# A nanobody against fast-type myosin-binding protein C

A methionine stands out on one strand of this site, with a second methionine and an isoleucine close by and mostly polar residues and glycines around them. The target is a segment of human fast-type myosin-binding protein C, a protein of skeletal muscle. All structures here come from modelling, and the binding effects are predictions drawn from those structures, not measurements.

Target: GSSGSSGPVLIVTPLEDQQVFVGDRVEMAVEVSEEGAQVMWMKNGVELTREDSFKARYRFKKDGKRHILIFSDVVQEDRGRYQVITNGGQCEAELIVEEKQ

Starting nanobody: QVQLQESGGGLVQAGGSLRLSCAASGSLSSIRIDGWYRQAPGKEREFVATIASSGSTNYADSVKGRFTISRDNAKNTVYLQMNSLKPEDTAVYYCAVFYFDPSGSPLLKSYWGQGTQVTVSS

Modelled complex:
Amino acid sequence: GSSGSSGPVLIVTPLEDQQVFVGDRVEMAVEVSEEGAQVMWMKNGVELTREDSFKARYRFKKDGKRHILIFSDVVQEDRGRYQVITNGGQCEAELIVEEKQ
Amino acid sequence: QVQLQESGGGLVQAGGSLRLSCAASGSLSSIRIDGWYRQAPGKEREFVATIASSGSTNYADSVKGRFTISRDNAKNTVYLQMNSLKPEDTAVYYCAVFYFDPSGSPLLKSYWGQGTQVTVSS
């Protein structure tokens, strides 16, 4: 940043709603204004961490200014409202998961 | 270190209004997101509204046009004005703040209040 402080990290390209089927690989991506920035991912108002108590259903990938949440094999329990938060912006999107008929 | 205290909840008739307040104590970064979330019994917690340090606001679709978030920086207090309340707005409302910790590595921190109950009767 400038003289010893950094400004807000903005959401440049927000998350988008997705409708997928069980078993699909899913990527949810956001672009922020600053390379190397940290963001917080939330599902239904609860922060997502790299490793949960039972089993991580997802992993995080950072690629320049892009932050990506990845499910290799999505299940019904992965459905929900996902949010990305920075110190300067937020966005949310819904992941809808369907069974194949 | 940072403590948030919600107030202003209560019982109100459908169609009524309430204003929630969230007073912060401790040192907060001036570059931050302040927000409100809510959780109804048996449901997941959900985003309601946020306000950035720029003044930019965002709202969940379910509350747009009815709720207004604002902030008084002199009082270090964030407000949620809730109008045209519906029974489905019944929930515990939580305030939260999100900012980068200035202590070296930029680590985004979140702080949450204890919650205030809003009950909307039909």

Numbering runs sequentially along each chain and follows no antibody scheme. Mutations are always in the binder, and each mutant is compared with the working design, the best one so far.

## 1. F98L

Binder F98, in CDR3, rests against the target's hydrophobic strand residues M40, M42 and I85. Given F98L, the mutant is expected to fall far short of the starting design in binding. No reliable pose emerges. Leucine is still hydrophobic, but it probably covers this patch less well than a broad, flat ring.

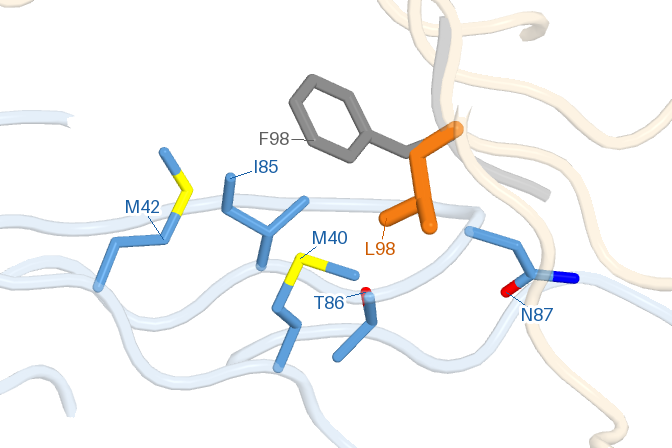
F98L is laid onto the earlier pose near target M40, M42 and I85, with the old side chain gray, the new one orange and target residues blue. Throughout, dashed lines are the polar contacts of just the one model drawn; the description keeps to bonds found in a majority of the models.

## 2. F98Y

This mutation adds a hydroxyl to the ring that meets target M40, M42 and I85. Honestly, the F98Y mutant looks like a large step backward in predicted binding, and it cannot be placed with confidence. An aromatic ring alone does not suffice: the hydroxyl may lack room or a polar partner.

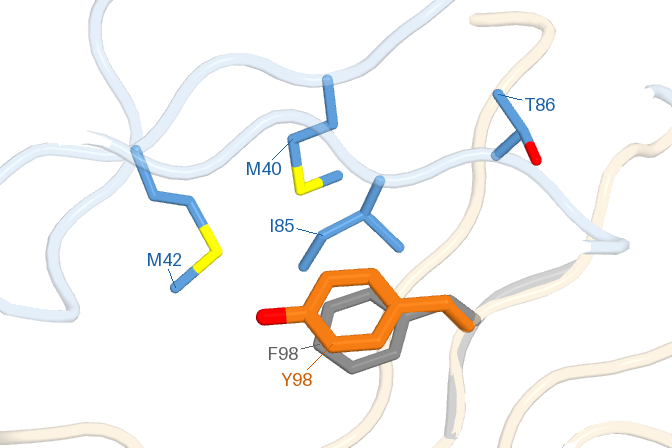
F98Y is laid onto the earlier pose beside target M40, M42, I85 and T86.

## 3. I33G + F98E

Binder I33, in CDR1, lies along target N87, G88 and G89, while F98 covers the methionine patch. I33G + F98E makes predicted binding much weaker, leaving no dependable pose. Removing a side chain and putting charge against a hydrophobic surface could each be costly, and their effects cannot be separated.

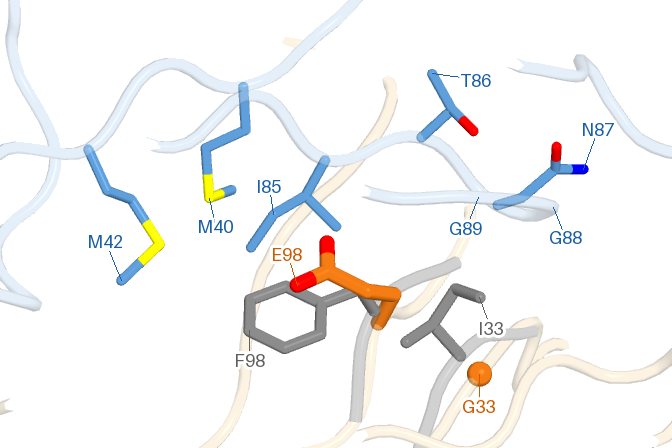
I33G + F98E is laid onto the earlier pose near target M40, M42, I85 and N87 to G89.

## 4. F98V + Y99W

Next to binder F98 and its hydrophobic partners, Y99 only grazes target N87. Predicted binding with F98V + Y99W worsens sharply, and the placement is uncertain. Valine may be too short for the patch, and an extra-large ring next door does not rescue it, though tryptophan's own effect is unknown.

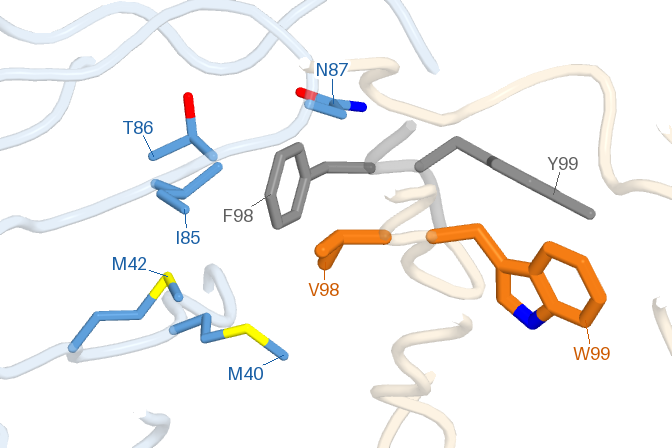
F98V + Y99W is shown with target M40, M42, I85, T86 and N87.

## 5. P106R

Binder P106, in CDR3, just brushes target Q38. Given P106R, the mutant is expected to surpass the starting design in binding, and it becomes the working design. Arginine reaches toward target E34, G36, A37 and Q38, but only lightly. A positive charge near acidic residues, or a freer backbone, might help; such faint contacts do not settle the reason.

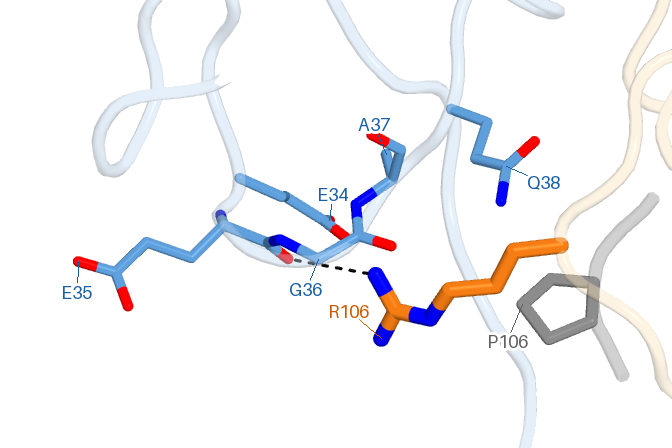
P106R is shown beside the target stretch from E34 to Q38.

## 6. N58S

Binder N58, in CDR2, makes marginal contact with target Q90. Honestly, the N58S mutant looks like an improvement in predicted binding, and S58 joins R106 in the working design. Serine forms a hydrogen bond to Q90. Its shorter side chain probably puts a polar group at a better distance from the glutamine's amide.

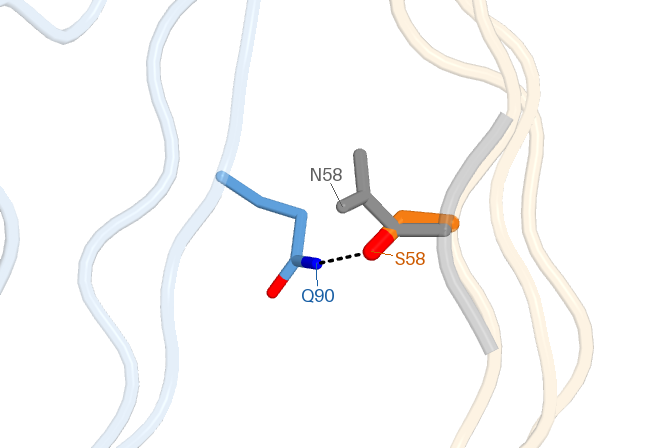
N58S is shown with target Q90.

## 7. I31Y

Binder I31, in CDR1, sits against target G7, P8 and N87. I31Y makes predicted binding weaker and is set aside. Tyrosine contacts target S6, G7 and N87, leaving P8. Binder F47 picks up target Q83, but in CDR3, F100 loses target V9 and L108 loses target N87. The larger ring may nudge the neighbouring loop off its contacts.

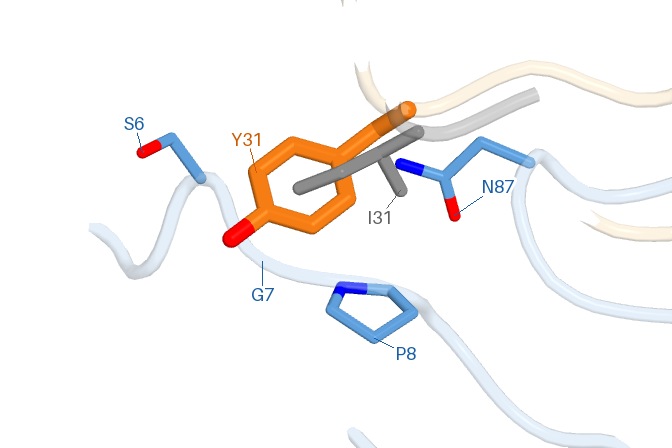
I31Y is shown with target S6, G7, P8 and N87.

## 8. I33Y + R106P

Binder I33 lies on the target's N87 to G89 turn, and R106, here returned to proline, skims target S5, A37 and Q38. Predicted binding with I33Y + R106P worsens greatly, with no trustworthy pose. The reversion undoes an earlier gain, but the starting design has a defined interface with proline there. That casts suspicion on tyrosine, which may be too bulky for the turn.

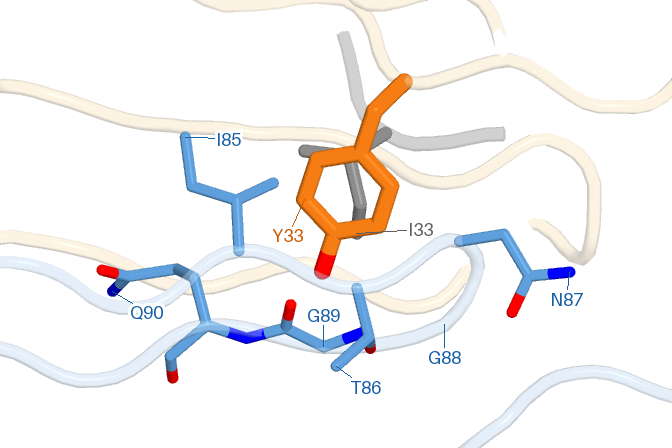
I33Y is shown with the target stretch from I85 to Q90.

## 9. F100T + L107M

In CDR3, binder F100 contacts target V9 and N87, and L107 lightly meets target Q38. Given F100T + L107M, the mutant is expected to roughly equal the working design in binding, so neither mutation is kept. Threonine only grazes N87, and methionine has no lasting target contact. In this arrangement the ring at 100 seems dispensable, unless the two changes offset each other.

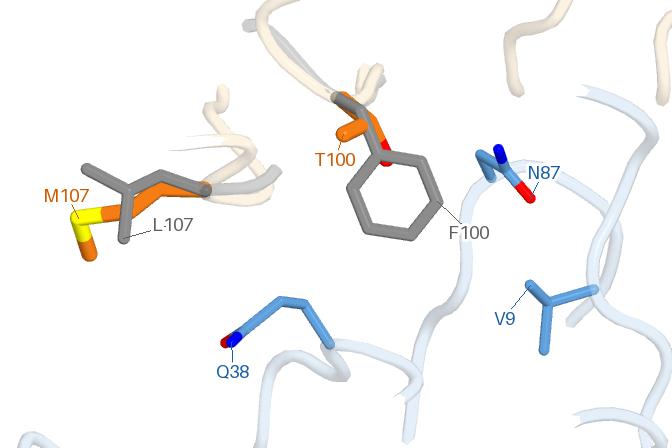
F100T + L107M is shown with target V9, Q38 and N87.

## 10. R32Y + F98G

Binder R32, in CDR1, is barely in reach of target N87, while F98 spans target M40, M42 and I85. Honestly, the R32Y + F98G mutant looks like a major step backward in predicted binding, and no convincing pose appears. Glycine would leave the patch bare, which fits the other results at 98. Little can be concluded about R32Y.

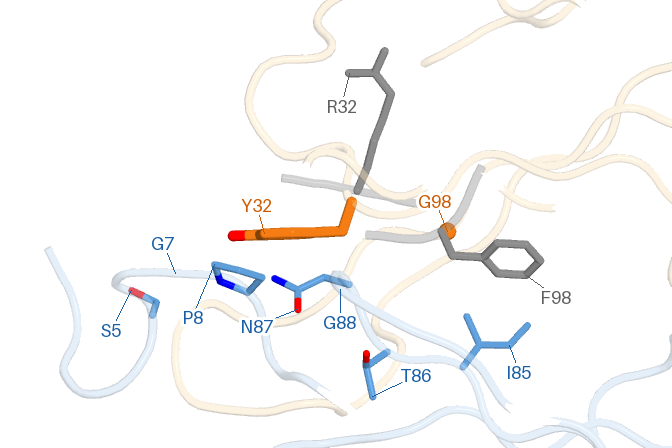
R32Y + F98G is laid onto the earlier pose near target G7, P8 and I85 to G88.

## 11. S58L

Binder S58 holds the hydrogen bond to target Q90. S58L makes predicted binding far weaker. The nanobody adopts a different pose, with leucine against target Q38, M40, T86 and N87. Leucine cannot make serine's bond and is bulkier, so it probably suits the spot beside Q90 poorly. Its new contacts belong to a less favorable arrangement.

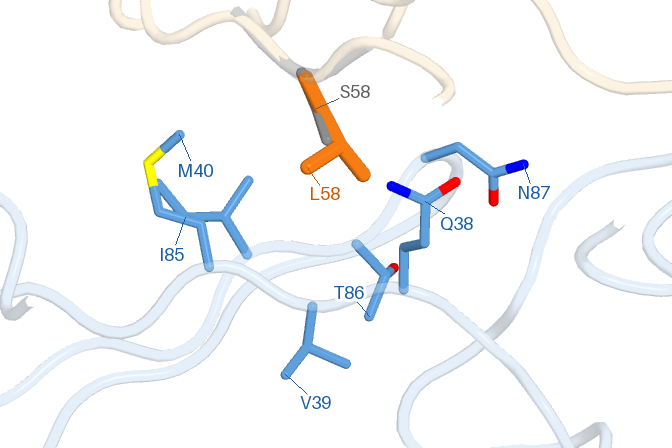
S58L is shown with target Q38, M40, T86 and N87, with the old binder laid onto the new pose.

## 12. D101Y + L108P

Both positions are in CDR3: binder D101 has no consistent target contact, while L108 lies against target M40, I85, T86 and N87. Predicted binding with D101Y + L108P improves, and both mutations enter the working design alongside S58 and R106.

Y101 makes a backbone hydrogen bond to target Q38, and P108 rests on the same residue. Binder F47 gains target Q83, A52 gains G88 and F100 gains V39, while I31 lets go of target G7, P8 and N87. Proline may reshape the loop around Q38, and losing aspartate's charge may also help. Neither mutation can claim the gain alone.

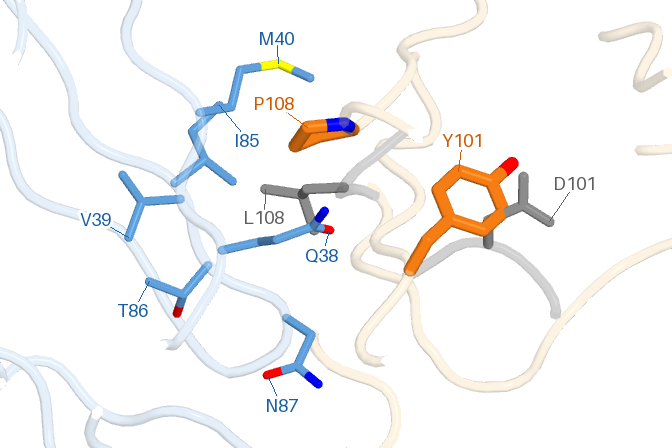
D101Y + L108P is shown with target Q38 to M40 and I85 to N87.

## 13. I33Y + P108I

Binder I33 now contacts target N87 and G89, and P108 sits on target Q38. Given I33Y + P108I, the mutant is expected to fall far below the working design in binding. Tyrosine moves to target I85 and isoleucine to target M40. Binder F100 loses its contact with Q38, R106 its backbone hydrogen bond to Q38, and R45 its hydrogen bond to the backbone of target G45.

Tyrosine may crowd the turn, and removing proline may unsettle CDR3. Both mutants carrying I33Y fare badly, although neither isolates it.

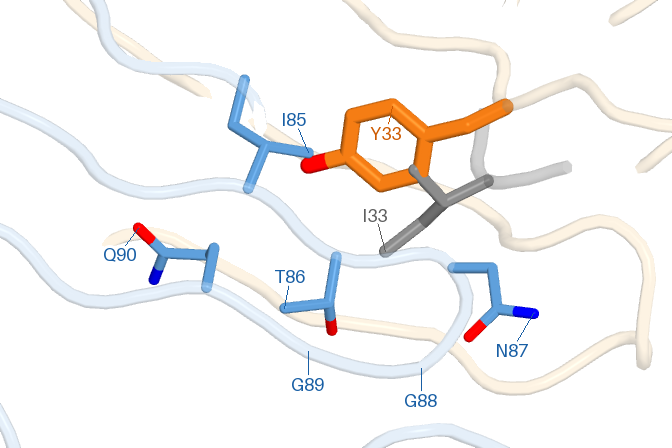
I33Y is shown against target I85 to Q90.

## 14. A52M

Binder A52, in CDR2, sits against target G88. Honestly, the A52M mutant looks like a big step backward in predicted binding. The pose shifts, and methionine lands on target Q90, C91 and E92. Binder I33 loses target G89, Y37 loses its packing on Q83, and R45 loses its bond to the G45 backbone. A glycine lets a partner come very close, so a long side chain here probably forces the binder aside.

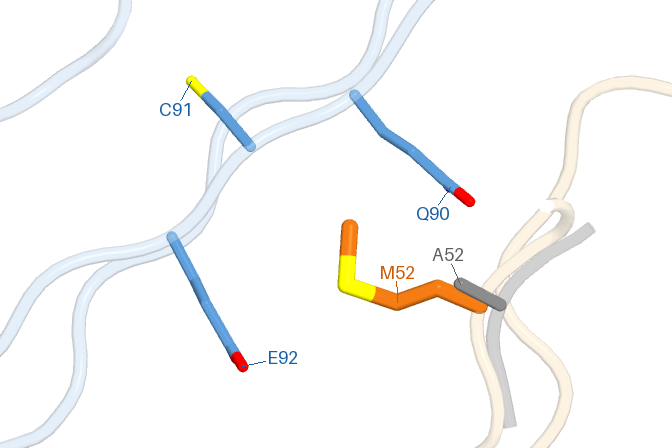
A52M is shown with target Q90, C91 and E92, with the old binder laid onto the new pose.

## 15. A52T + F100S

Binder A52 touches target G88, and F100 now spreads over target Q38, V39, I85, T86 and N87. A52T + F100S makes predicted binding much weaker.

Threonine stays on G88, while serine contacts T86 and hydrogen-bonds to the N87 backbone. Binder I31 regains target N87, T50 meets Q90, and E44 bonds to N44. However, binder Y101 and R106 lose their backbone bonds to Q38, and R45 loses its bond to G45. A small residue at 100 is tolerated in mutant 9, so the ring may matter more in the remodelled CDR3. Threonine at 52 could also contribute.

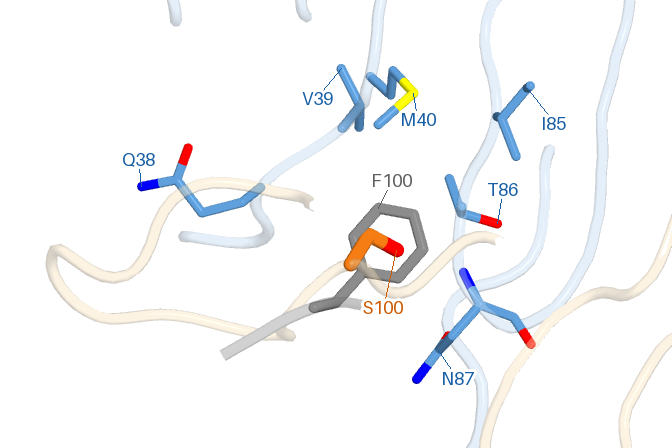
F100S is shown with target Q38 to M40 and I85 to N87.

## 16. A52P + S53A

Binder A52 rests on target G88, and its CDR2 neighbour S53 brushes target N87. Predicted binding with A52P + S53A holds about level, and the working design stays unchanged. Proline keeps the G88 contact, alanine still grazes N87, and binder S30 gains a backbone hydrogen bond to N87. Compact proline seems to fit where long methionine does not, and the added bond brings no evident net gain.

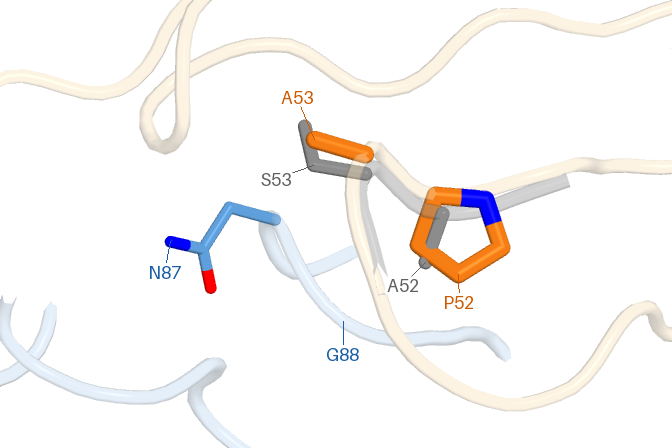
A52P + S53A is shown with target N87 and G88.

## The resulting design

The best design is mutant 12, which carries N58S + D101Y + P106R + L108P. It is predicted to bind far better than the starting nanobody, and its interface is modelled with confidence.

Final sequence: QVQLQESGGGLVQAGGSLRLSCAASGSLSSIRIDGWYRQAPGKEREFVATIASSGSTSYADSVKGRFTISRDNAKNTVYLQMNSLKPEDTAVYYCAVFYFYPSGSRLPKSYWGQGTQVTVSS

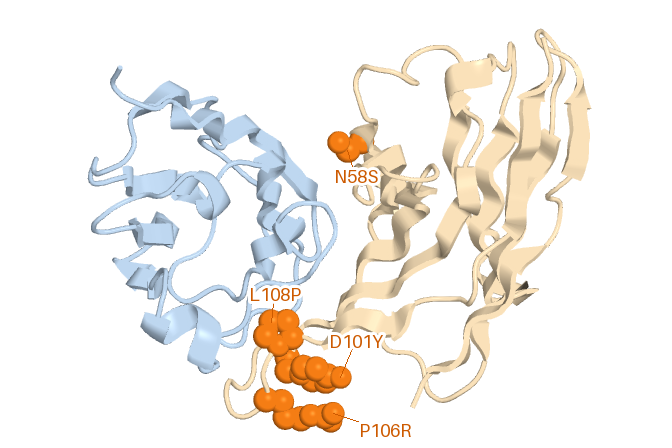
The whole final complex shows the target in pale blue, the binder in pale orange and side chains that differ from the start as orange spheres.

## What this target wants

The predictions favor phenylalanine at binder position 98, covering target M40, M42 and I85. Even leucine or tyrosine alone costs heavily in predicted binding. Binder S110 and W112 flank it on M40 and M42. The framework supplies further contacts, though these positions are untested: Y37 hydrogen-bonds to target Q83, F47 lies over Q83, Q90 and E92, E44 meets N44, and R45 bonds to the G45 backbone.

Along the target's N87 to G89 turn, the models favor modest bulk, with isoleucine at binder 33 and alanine, or possibly proline, at 52. Beside target Q90, they prefer a short hydrogen-bonding serine at binder 58. Around target Q38, they favor a CDR3 with backbone bonds from Y101 and R106 and packing from F100 and P108, best kept together as a set.

The predictions argue against replacing binder F98, putting tyrosine at 31 and probably at 33, lengthening 52 to methionine, or placing leucine at 58. They also caution against trusting a new contact that comes at the expense of the established pose or the bonds to target Q38 and G45.